# Substitutions in a nanobody designed against NinB

The target is the NinB protein from Dyadobacter, possibly a single domain of it: MEQTFIIANEQVRKNAMSALMDAPIGSGVSFTKKKKTRQQEKYLHVIINIICKHNGADPDDLKDDIKIPILGFTEHTHNGNTYVRVKSSKHISDDQYGKLIDAALIVADFLNIKIHPPSYYGYQFHDPRS

The starting design is a nanobody (VHH): QVQLVESGGGLVQAGGSLRLSCAASGIEFGKYAMAWYRQDPGKQRALVARIFIAFLRTYDDSVKGRFTISRDNAKNTVHLQMNSLKPEDTAVYYCNAFELLSGREYWGQGTQVTVSS

Computed backbone of the complex, before any changes:
């Protein structure tokens, strides 16, 4: 499981230190310059990883369950077998990312898993559902 | 008009099996998490099993290994395969549909499952 923090203030620094203290022996730690990667995408990955750690679910299965109701899916038949593929996510809007995050949080609620807010990780983005 | 119609309930001997079915109409099925709940007299409905859109499944601890939830998105149906039934599984079982984004929720009318000793 991978957690990412943006050290925007001292409280986020303390949060990152707490997460480090809980990390199992053998965990990797890296410090990088702030990336251009959309912070909503980072937060979504955090939520997915926490859920999968709690219940042992396959992260790709959980991603698909979250994405299908927002992005849709296609069916493909090959050698008599039908496969489901989530439609392309090449250009996911800020609004769509908000919906993906909301869906992931609702799944967490169904599973009684507490998820820290974006500010805990140092993420700053407009939540269209707040 | 949204309808969830359960079938497959009935009377069965302990150790036996039943397969509950729920047919959904009037909803965009691929947007709904589907679940089976049970209700004992005088109690609130309790989750038995949930299947999210396609893949993620959760079960109450009392039924793990005995019950299997599945869904068929082409037929708009959800099923609960109930094996190794016990008298304590006796209850009214309800189909539930929950739309993840809107929070809309629908319930079926329920189907009685009775497991005799």
């Amino acid at each position: 499981m991978e957690q990412t923090f943006i050290i925007a203030n001292e409280q986020v620094r303390k949060n990152a230190m707490s997460a480090l203290m809980d990390a199992p022996i053998g965990s990797g730690v890296s410090f990088t310059k702030k990336k251009k990667t959309r912070q909503q995408e980072k937060y979504l990955h955090v939520i997915i990883n926490i859920i999968c750690k709690h219940n042992g679910a396959d992260p790709d299965d959980l991603k698909d369950d979250i994405k299908i109701p927002i992005l849709g899916f296609t069916e493909h038949t090959h050698n008599g077998n039908t496969y489901v593929r989530v439609k392309s996510s090449k250009h996911i809007s800020d609004d769509q990312y908000g919906k993906l995050i909301d869906a992931a949080l609702i799944v967490a609620d169904f599973l009684n898993i507490k998820i820290h807010p974006p500010s805990y990780y140092g993420y700053q983005f407009h939540d269209p559902r707040s | 008009q949204v309808q969830l119609v359960e079938s497959g309930g009935g009377l069965v001997q302990a150790g036996g099996s039943l397969r509950l079915s729920c047919a959904a109409s009037g909803i965009e099925f691929g947007k709904y998490a589907m679940a089976w709940y049970r209700q004992d007299p005088g109690k609130q409905r309790a989750l038995v099993a949930r299947i999210f859109i396609a893949f993620l499944r959760t079960y109450d601890d009392s039924v793990k290994g005995r019950f299997t939830i599945s869904r068929d998105n082409a037929k708009n149906t959800v099923h609960l395969q109930m094996n190794s039934l016990k008298p304590e599984d006796t209850a009214v079982y309800y189909c539930n549909a929950f739309e993840l984004l809107s929070g809309r929720e629908y319930w079926g009318q329920g189907t009685q499952v009775t497991v005799s000793s």

Residues are numbered sequentially along each chain, without an antibody numbering scheme. The site is mostly helical, with acidic target residues (Asp61, Asp64, Asp65) beside nonpolar ones (Ile68, Pro69, Ile70, Ala103, Val107, Phe110, Leu111). The starting binder meets it through CDR2 and CDR3. All structures and changes in binding are computed predictions, and none has been checked by measurement.

1. F52R scores far below the starting design. In CDR2, binder Phe52 lies against target Asp65, Val107 and Phe110, whereas the arginine variant yields no reliable model of the complex. Burying a charge beside Val107 and Phe110 probably costs more than pairing with Asp65 could repay.

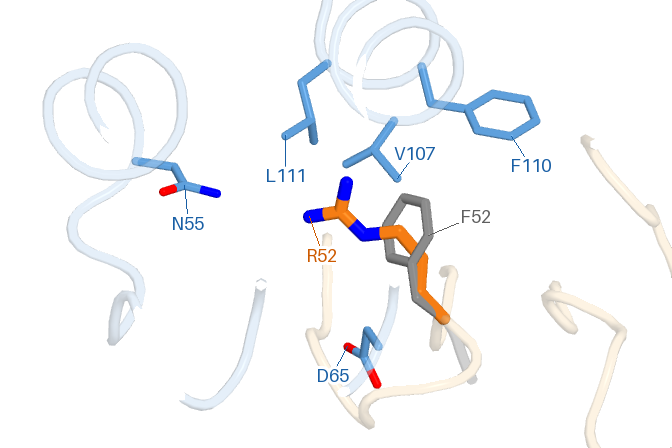
F52R, overlaid on the earlier pose, near target Asp65, Val107 and Phe110, with the old side chain gray, the new one orange and target residues blue. Dashes in these pictures mark polar contacts in a single prediction; the text goes by what most predictions agree on, which may be fewer bonds.

2. F55H/F98Y is expected to enhance affinity and becomes the working design. In CDR2, His55 keeps the phenylalanine's backbone hydrogen bond to target Asp65 and adds a hydrogen bond to Asp64; a polar ring plausibly suits this acidic patch. In CDR3, Tyr98 still meets target Phe110, while binder Leu100 and Leu101 gain contact with Ile106 and Asp102, respectively. Neither substitution is tested alone.

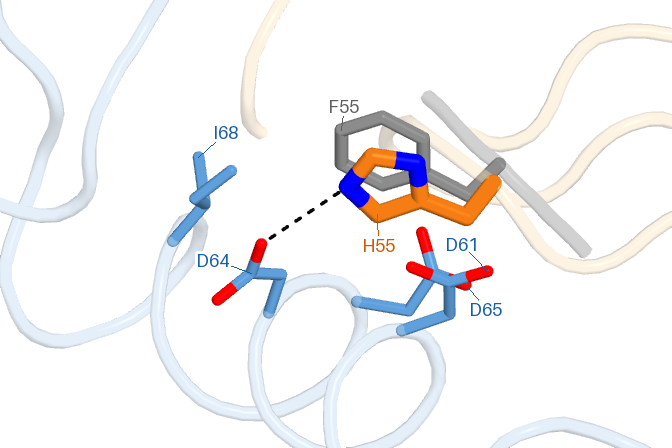
F55H beside target Asp61, Asp64, Asp65 and Ile68.

3. A54Q/T58D, both in CDR2, leaves predicted affinity about the same. Gln54 reaches target Ile68, and Asp58 sits closer to Leu111 than threonine does. However, hydrogen bonds from the binder's Ile53 backbone to Asp65 and from His55 to Asp64 are lost, so gains and losses may cancel. The pair is set aside.

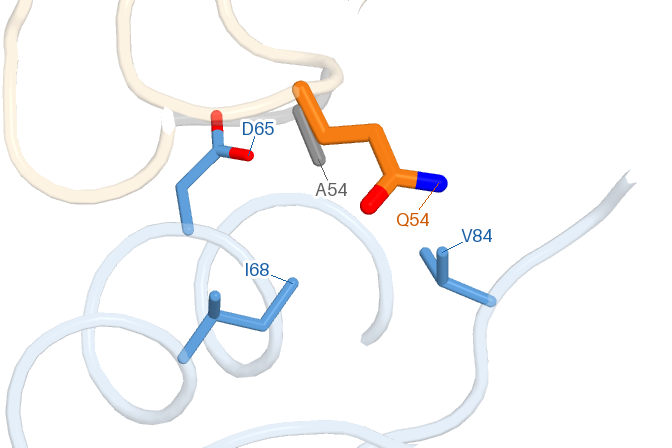
A54Q with target Asp65, Ile68 and Val84.

4. A54Q/G103R scores level with the working design and is not kept. Gln54 now touches target Val84. In CDR3, where glycine has no steady contact, Arg103 forms a salt bridge with target Asp102 and rests against Ile106. Binder Leu101 and Leu100 lose their contacts with those same residues, suggesting that arginine largely replaces existing interactions.

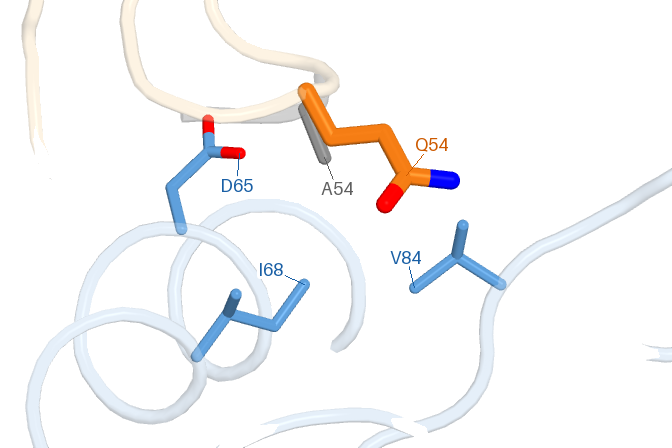
A54Q near target Asp65, Ile68 and Val84.

5. With L56F, predicted affinity decreases, and Leu56 stays. This CDR2 leucine contributes a backbone hydrogen bond to target Asp65. Phenylalanine retains it and reaches Ile51, Asn55, Ala57, Leu62, Val107 and Leu111, but binder His55 loses Asp64 and Lys31 loses Pro69. Accommodating the ring may shift the binder enough to outweigh the added packing.

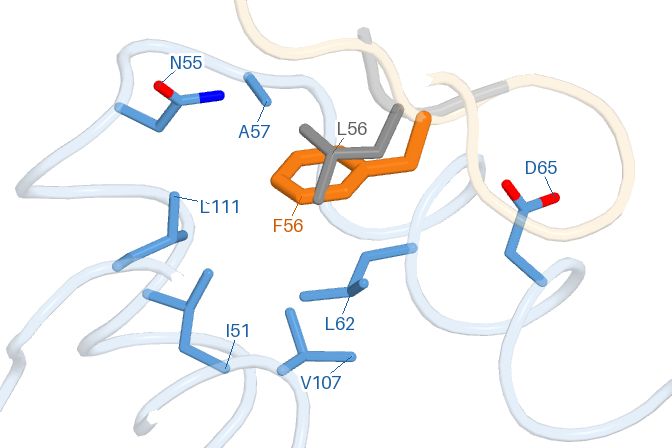
L56F among target Ile51, Asn55, Ala57, Leu62, Asp65, Val107 and Leu111.

6. G30M/A54Q/G103R scores above the working design and replaces it. In CDR1, Gly30 only grazes the target, whereas Met30 lies against Ile68 and the strand residues Phe73 and Val84. Gln54 also meets Ile68 and Val84, and Arg103 again pairs with Asp102. Since A54Q/G103R is neutral in variant 4, the gain points to Met30, at least in this background. Its flexible, nonpolar side chain likely covers a hydrophobic patch that glycine cannot.

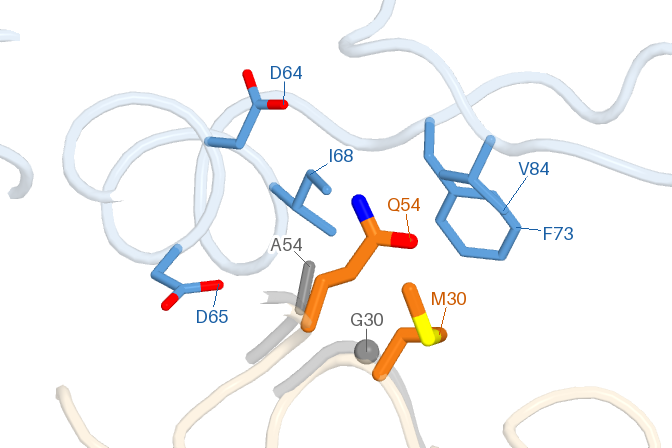
G30M and A54Q with target Ile68, Phe73 and Val84.

7. L101V makes little difference to predicted affinity and is not adopted. In CDR3, leucine touches target Ile70, Lys99, Asp102 and Ala103, while the shorter valine keeps only Ile70. Leucine's extra reach therefore appears to add little.

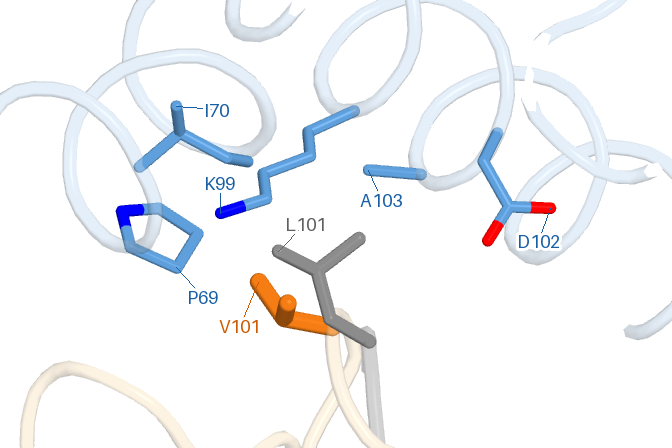
L101V near target Ile70, Lys99, Asp102 and Ala103.

8. R50S/I53D/T58L falls far below the working design. No dependable pose is obtained to show what replaces the CDR2 contacts of Arg50 with target Phe110, Ile53 with Asp65, Ile68 and Pro69, and Thr58 with Leu111. Asp53 would put a negative charge beside Asp65 and nonpolar side chains, a plausible penalty, but the other substitutions may also contribute.

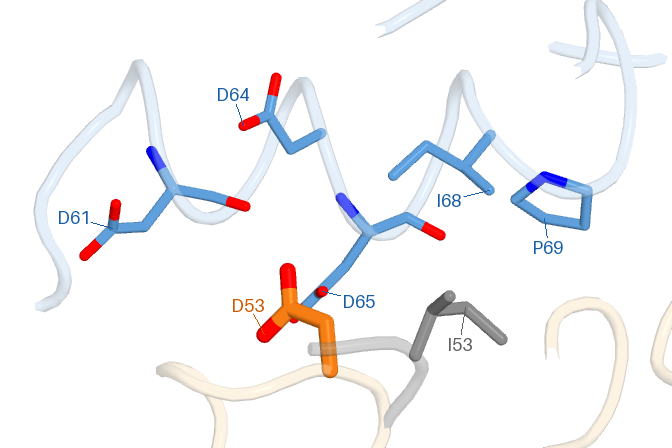
I53D, overlaid on the earlier pose, near target Asp65, Ile68 and Pro69.

9. I53Y/L100V is expected to reduce affinity sharply and is discarded. Tyr53 keeps target Asp65 and Pro69 but loses Ile68. Val100 meets Ala103 and Ile106, where leucine has only glancing contacts. Binder Phe52 also loses Asp65, and Arg103 loses Ile106. Tyrosine may be too bulky for the space isoleucine occupies, although its effect cannot be separated from valine's.

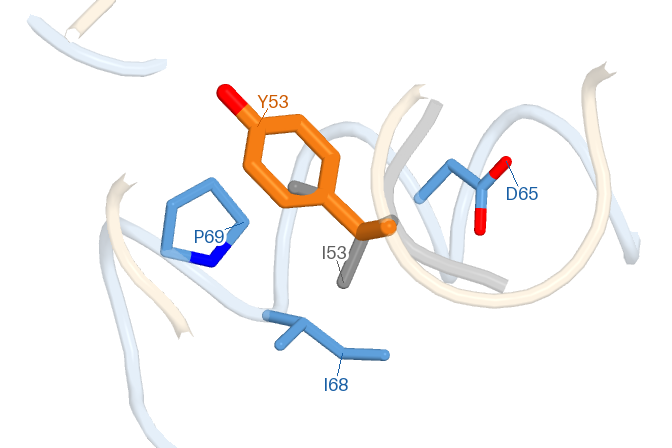
I53Y against target Asp65, Ile68 and Pro69.

10. Y98V scores about the same as the working design, which keeps Tyr98. Valine still touches target Phe110, binder Leu100 gains Ala103 and Val107, and Arg103 forms a salt bridge with Asp109. An aromatic ring seems dispensable here, perhaps because neighboring residues compensate.

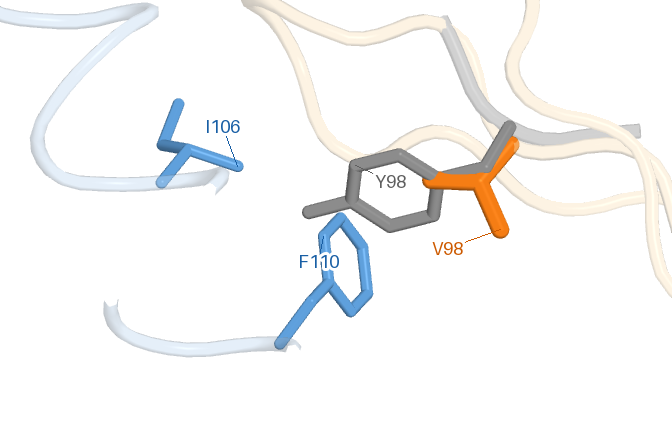
Y98V beside target Ile106 and Phe110.

11. Predicted affinity decreases with R50L/F52Y/L101F, and none is retained. Leu50 and Tyr52 keep their predecessors' target partners, while Phe101 holds Ile70 and Lys99 but loses Asp102 and Ala103. Valine loses those contacts too without penalty, so the contacts do not explain the decline. A tyrosine hydroxyl in largely nonpolar surroundings is one possible cost.

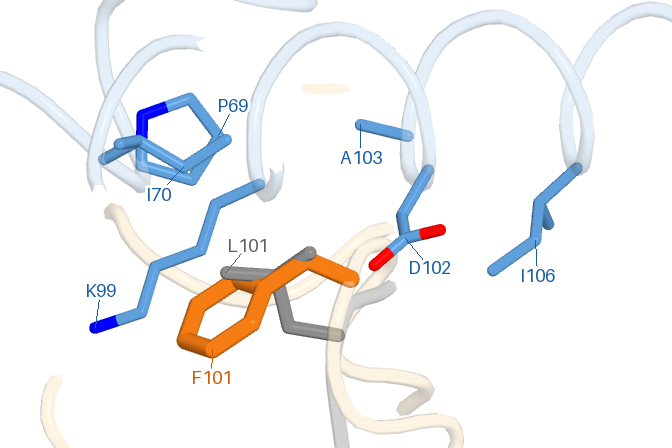
L101F with target Ile70, Lys99, Asp102 and Ala103.

12. L101P increases predicted affinity and is carried forward. Proline touches the same target residues as leucine (Ile70, Lys99, Asp102 and Ala103), and neighboring binder Leu100 now settles against Pro69 and Ile106. Because proline restricts the backbone, it may hold CDR3 in a shape that fits this surface.

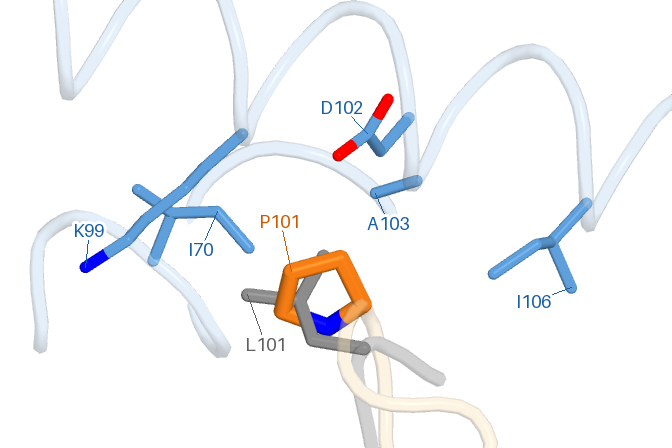
L101P among target Ile70, Lys99, Asp102, Ala103 and Ile106.

13. L56I/T58R brings no clear change in predicted affinity, so the working design stands. Ile56 adds contact with target Asp61 and Leu62, and Arg58 hydrogen-bonds to the Phe110 backbone while still touching Leu111. Loss of the binder's Ile53 backbone hydrogen bond to Asp65 may offset these additions.

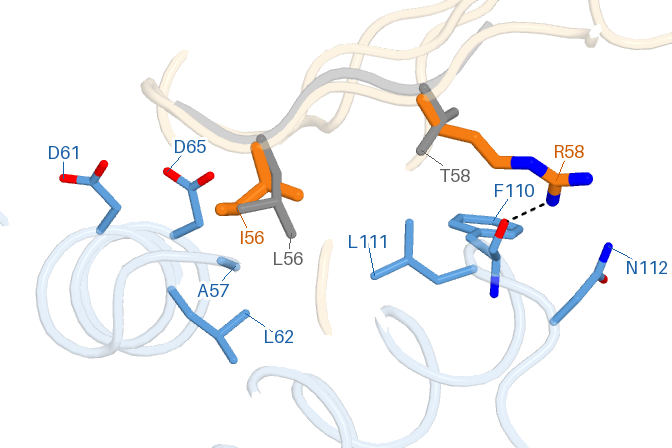
L56I and T58R near target Asp61, Leu62, Asp65, Phe110 and Leu111.

14. L56N/P101N/R103L scores far below the working design. Asn56 hydrogen-bonds to target Asp65, but the backbone bond at this position disappears. Asn101 meets Pro69 and Ile70 while losing Lys99, Asp102 and Ala103, and Leu103 only brushes the Ile106 that arginine rests against. Binder Met30 and Gln54 also lose Ile68. These scattered changes suggest a shifted interface, with no single substitution clearly responsible.

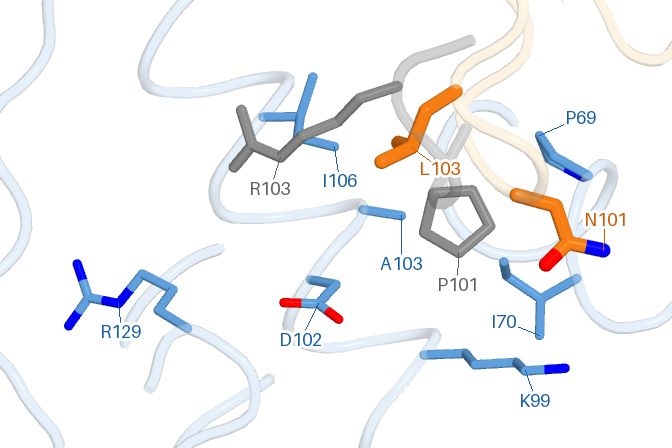
P101N and R103L with target Pro69, Ile70, Lys99, Asp102, Ala103 and Ile106.

15. L56I alone leaves predicted affinity essentially unchanged and is not kept. Isoleucine preserves the backbone hydrogen bond to target Asp65 and adds contact with Asp61 and Leu62. As with phenylalanine, more contact brings no benefit, though this leucine-sized side chain is tolerated.

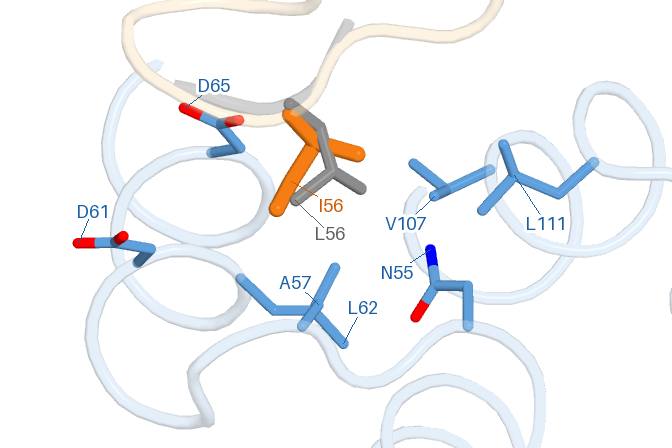
L56I beside target Asp61, Leu62 and Asp65.

16. H55N/L56Y/P101S is expected to reduce affinity and is set aside. Asn55 loses histidine's hydrogen bond to target Asp64. Tyr56 hydrogen-bonds to the target's Asn55 and touches Ala57 and Leu62. Ser101 makes only faint contact with Ile70, and binder Leu100 loses Pro69. The decline fits the earlier results for an aromatic ring at 56 and proline at 101, but cannot be assigned to one substitution.

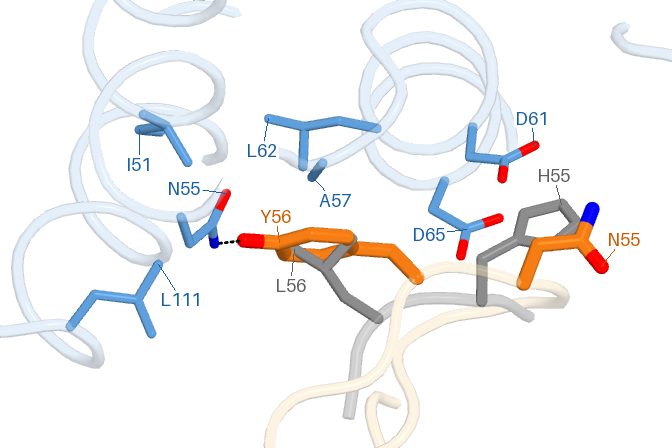
H55N and L56Y near target Asn55, Ala57, Asp61, Leu62 and Asp65.

The best design is variant 12, which carries G30M/A54Q/F55H/F98Y/L101P/G103R, scores far above the start and has a confidently predicted interface: QVQLVESGGGLVQAGGSLRLSCAASGIEFMKYAMAWYRQDPGKQRALVARIFIQHLRTYDDSVKGRFTISRDNAKNTVHLQMNSLKPEDTAVYYCNAYELPSRREYWGQGTQVTVSS

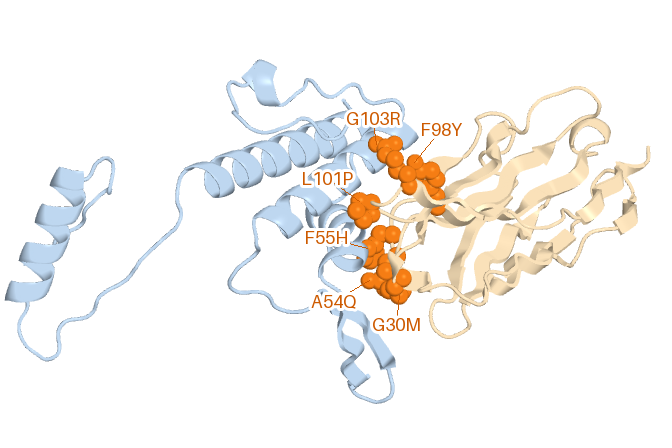
The final complex, with the target pale blue, the binder pale orange and side chains that differ from the start as orange spheres.

Against this target, the predictions favor a CDR2 whose backbone at positions 53 to 56 hydrogen-bonds to target Asp65, flanked by nonpolar packing. They support phenylalanine at binder position 52, against Val107 and Phe110, and a medium-sized aliphatic residue at 56. Isoleucine at 53, against Ile68 and Pro69, and histidine at 55, bonding to Asp64, also appear suitable, though that evidence comes from combined substitutions. Beyond CDR2, they favor methionine at 30 over target Ile68 and Phe73, and proline at 101 beside Ile70 and Ala103, with binder Leu100 against Pro69 and Ile106. Position 98 accepts tyrosine or valine against Phe110, and Gln54 and Arg103 show no benefit as a pair without Met30.

The predictions disfavor arginine at 52 and an aromatic ring at 56 and, less certainly, charge or bulk at 53 and small polar residues at 101. Added contacts are not enough to raise predicted affinity, particularly when existing hydrogen bonds to target Asp64 or Asp65 are lost.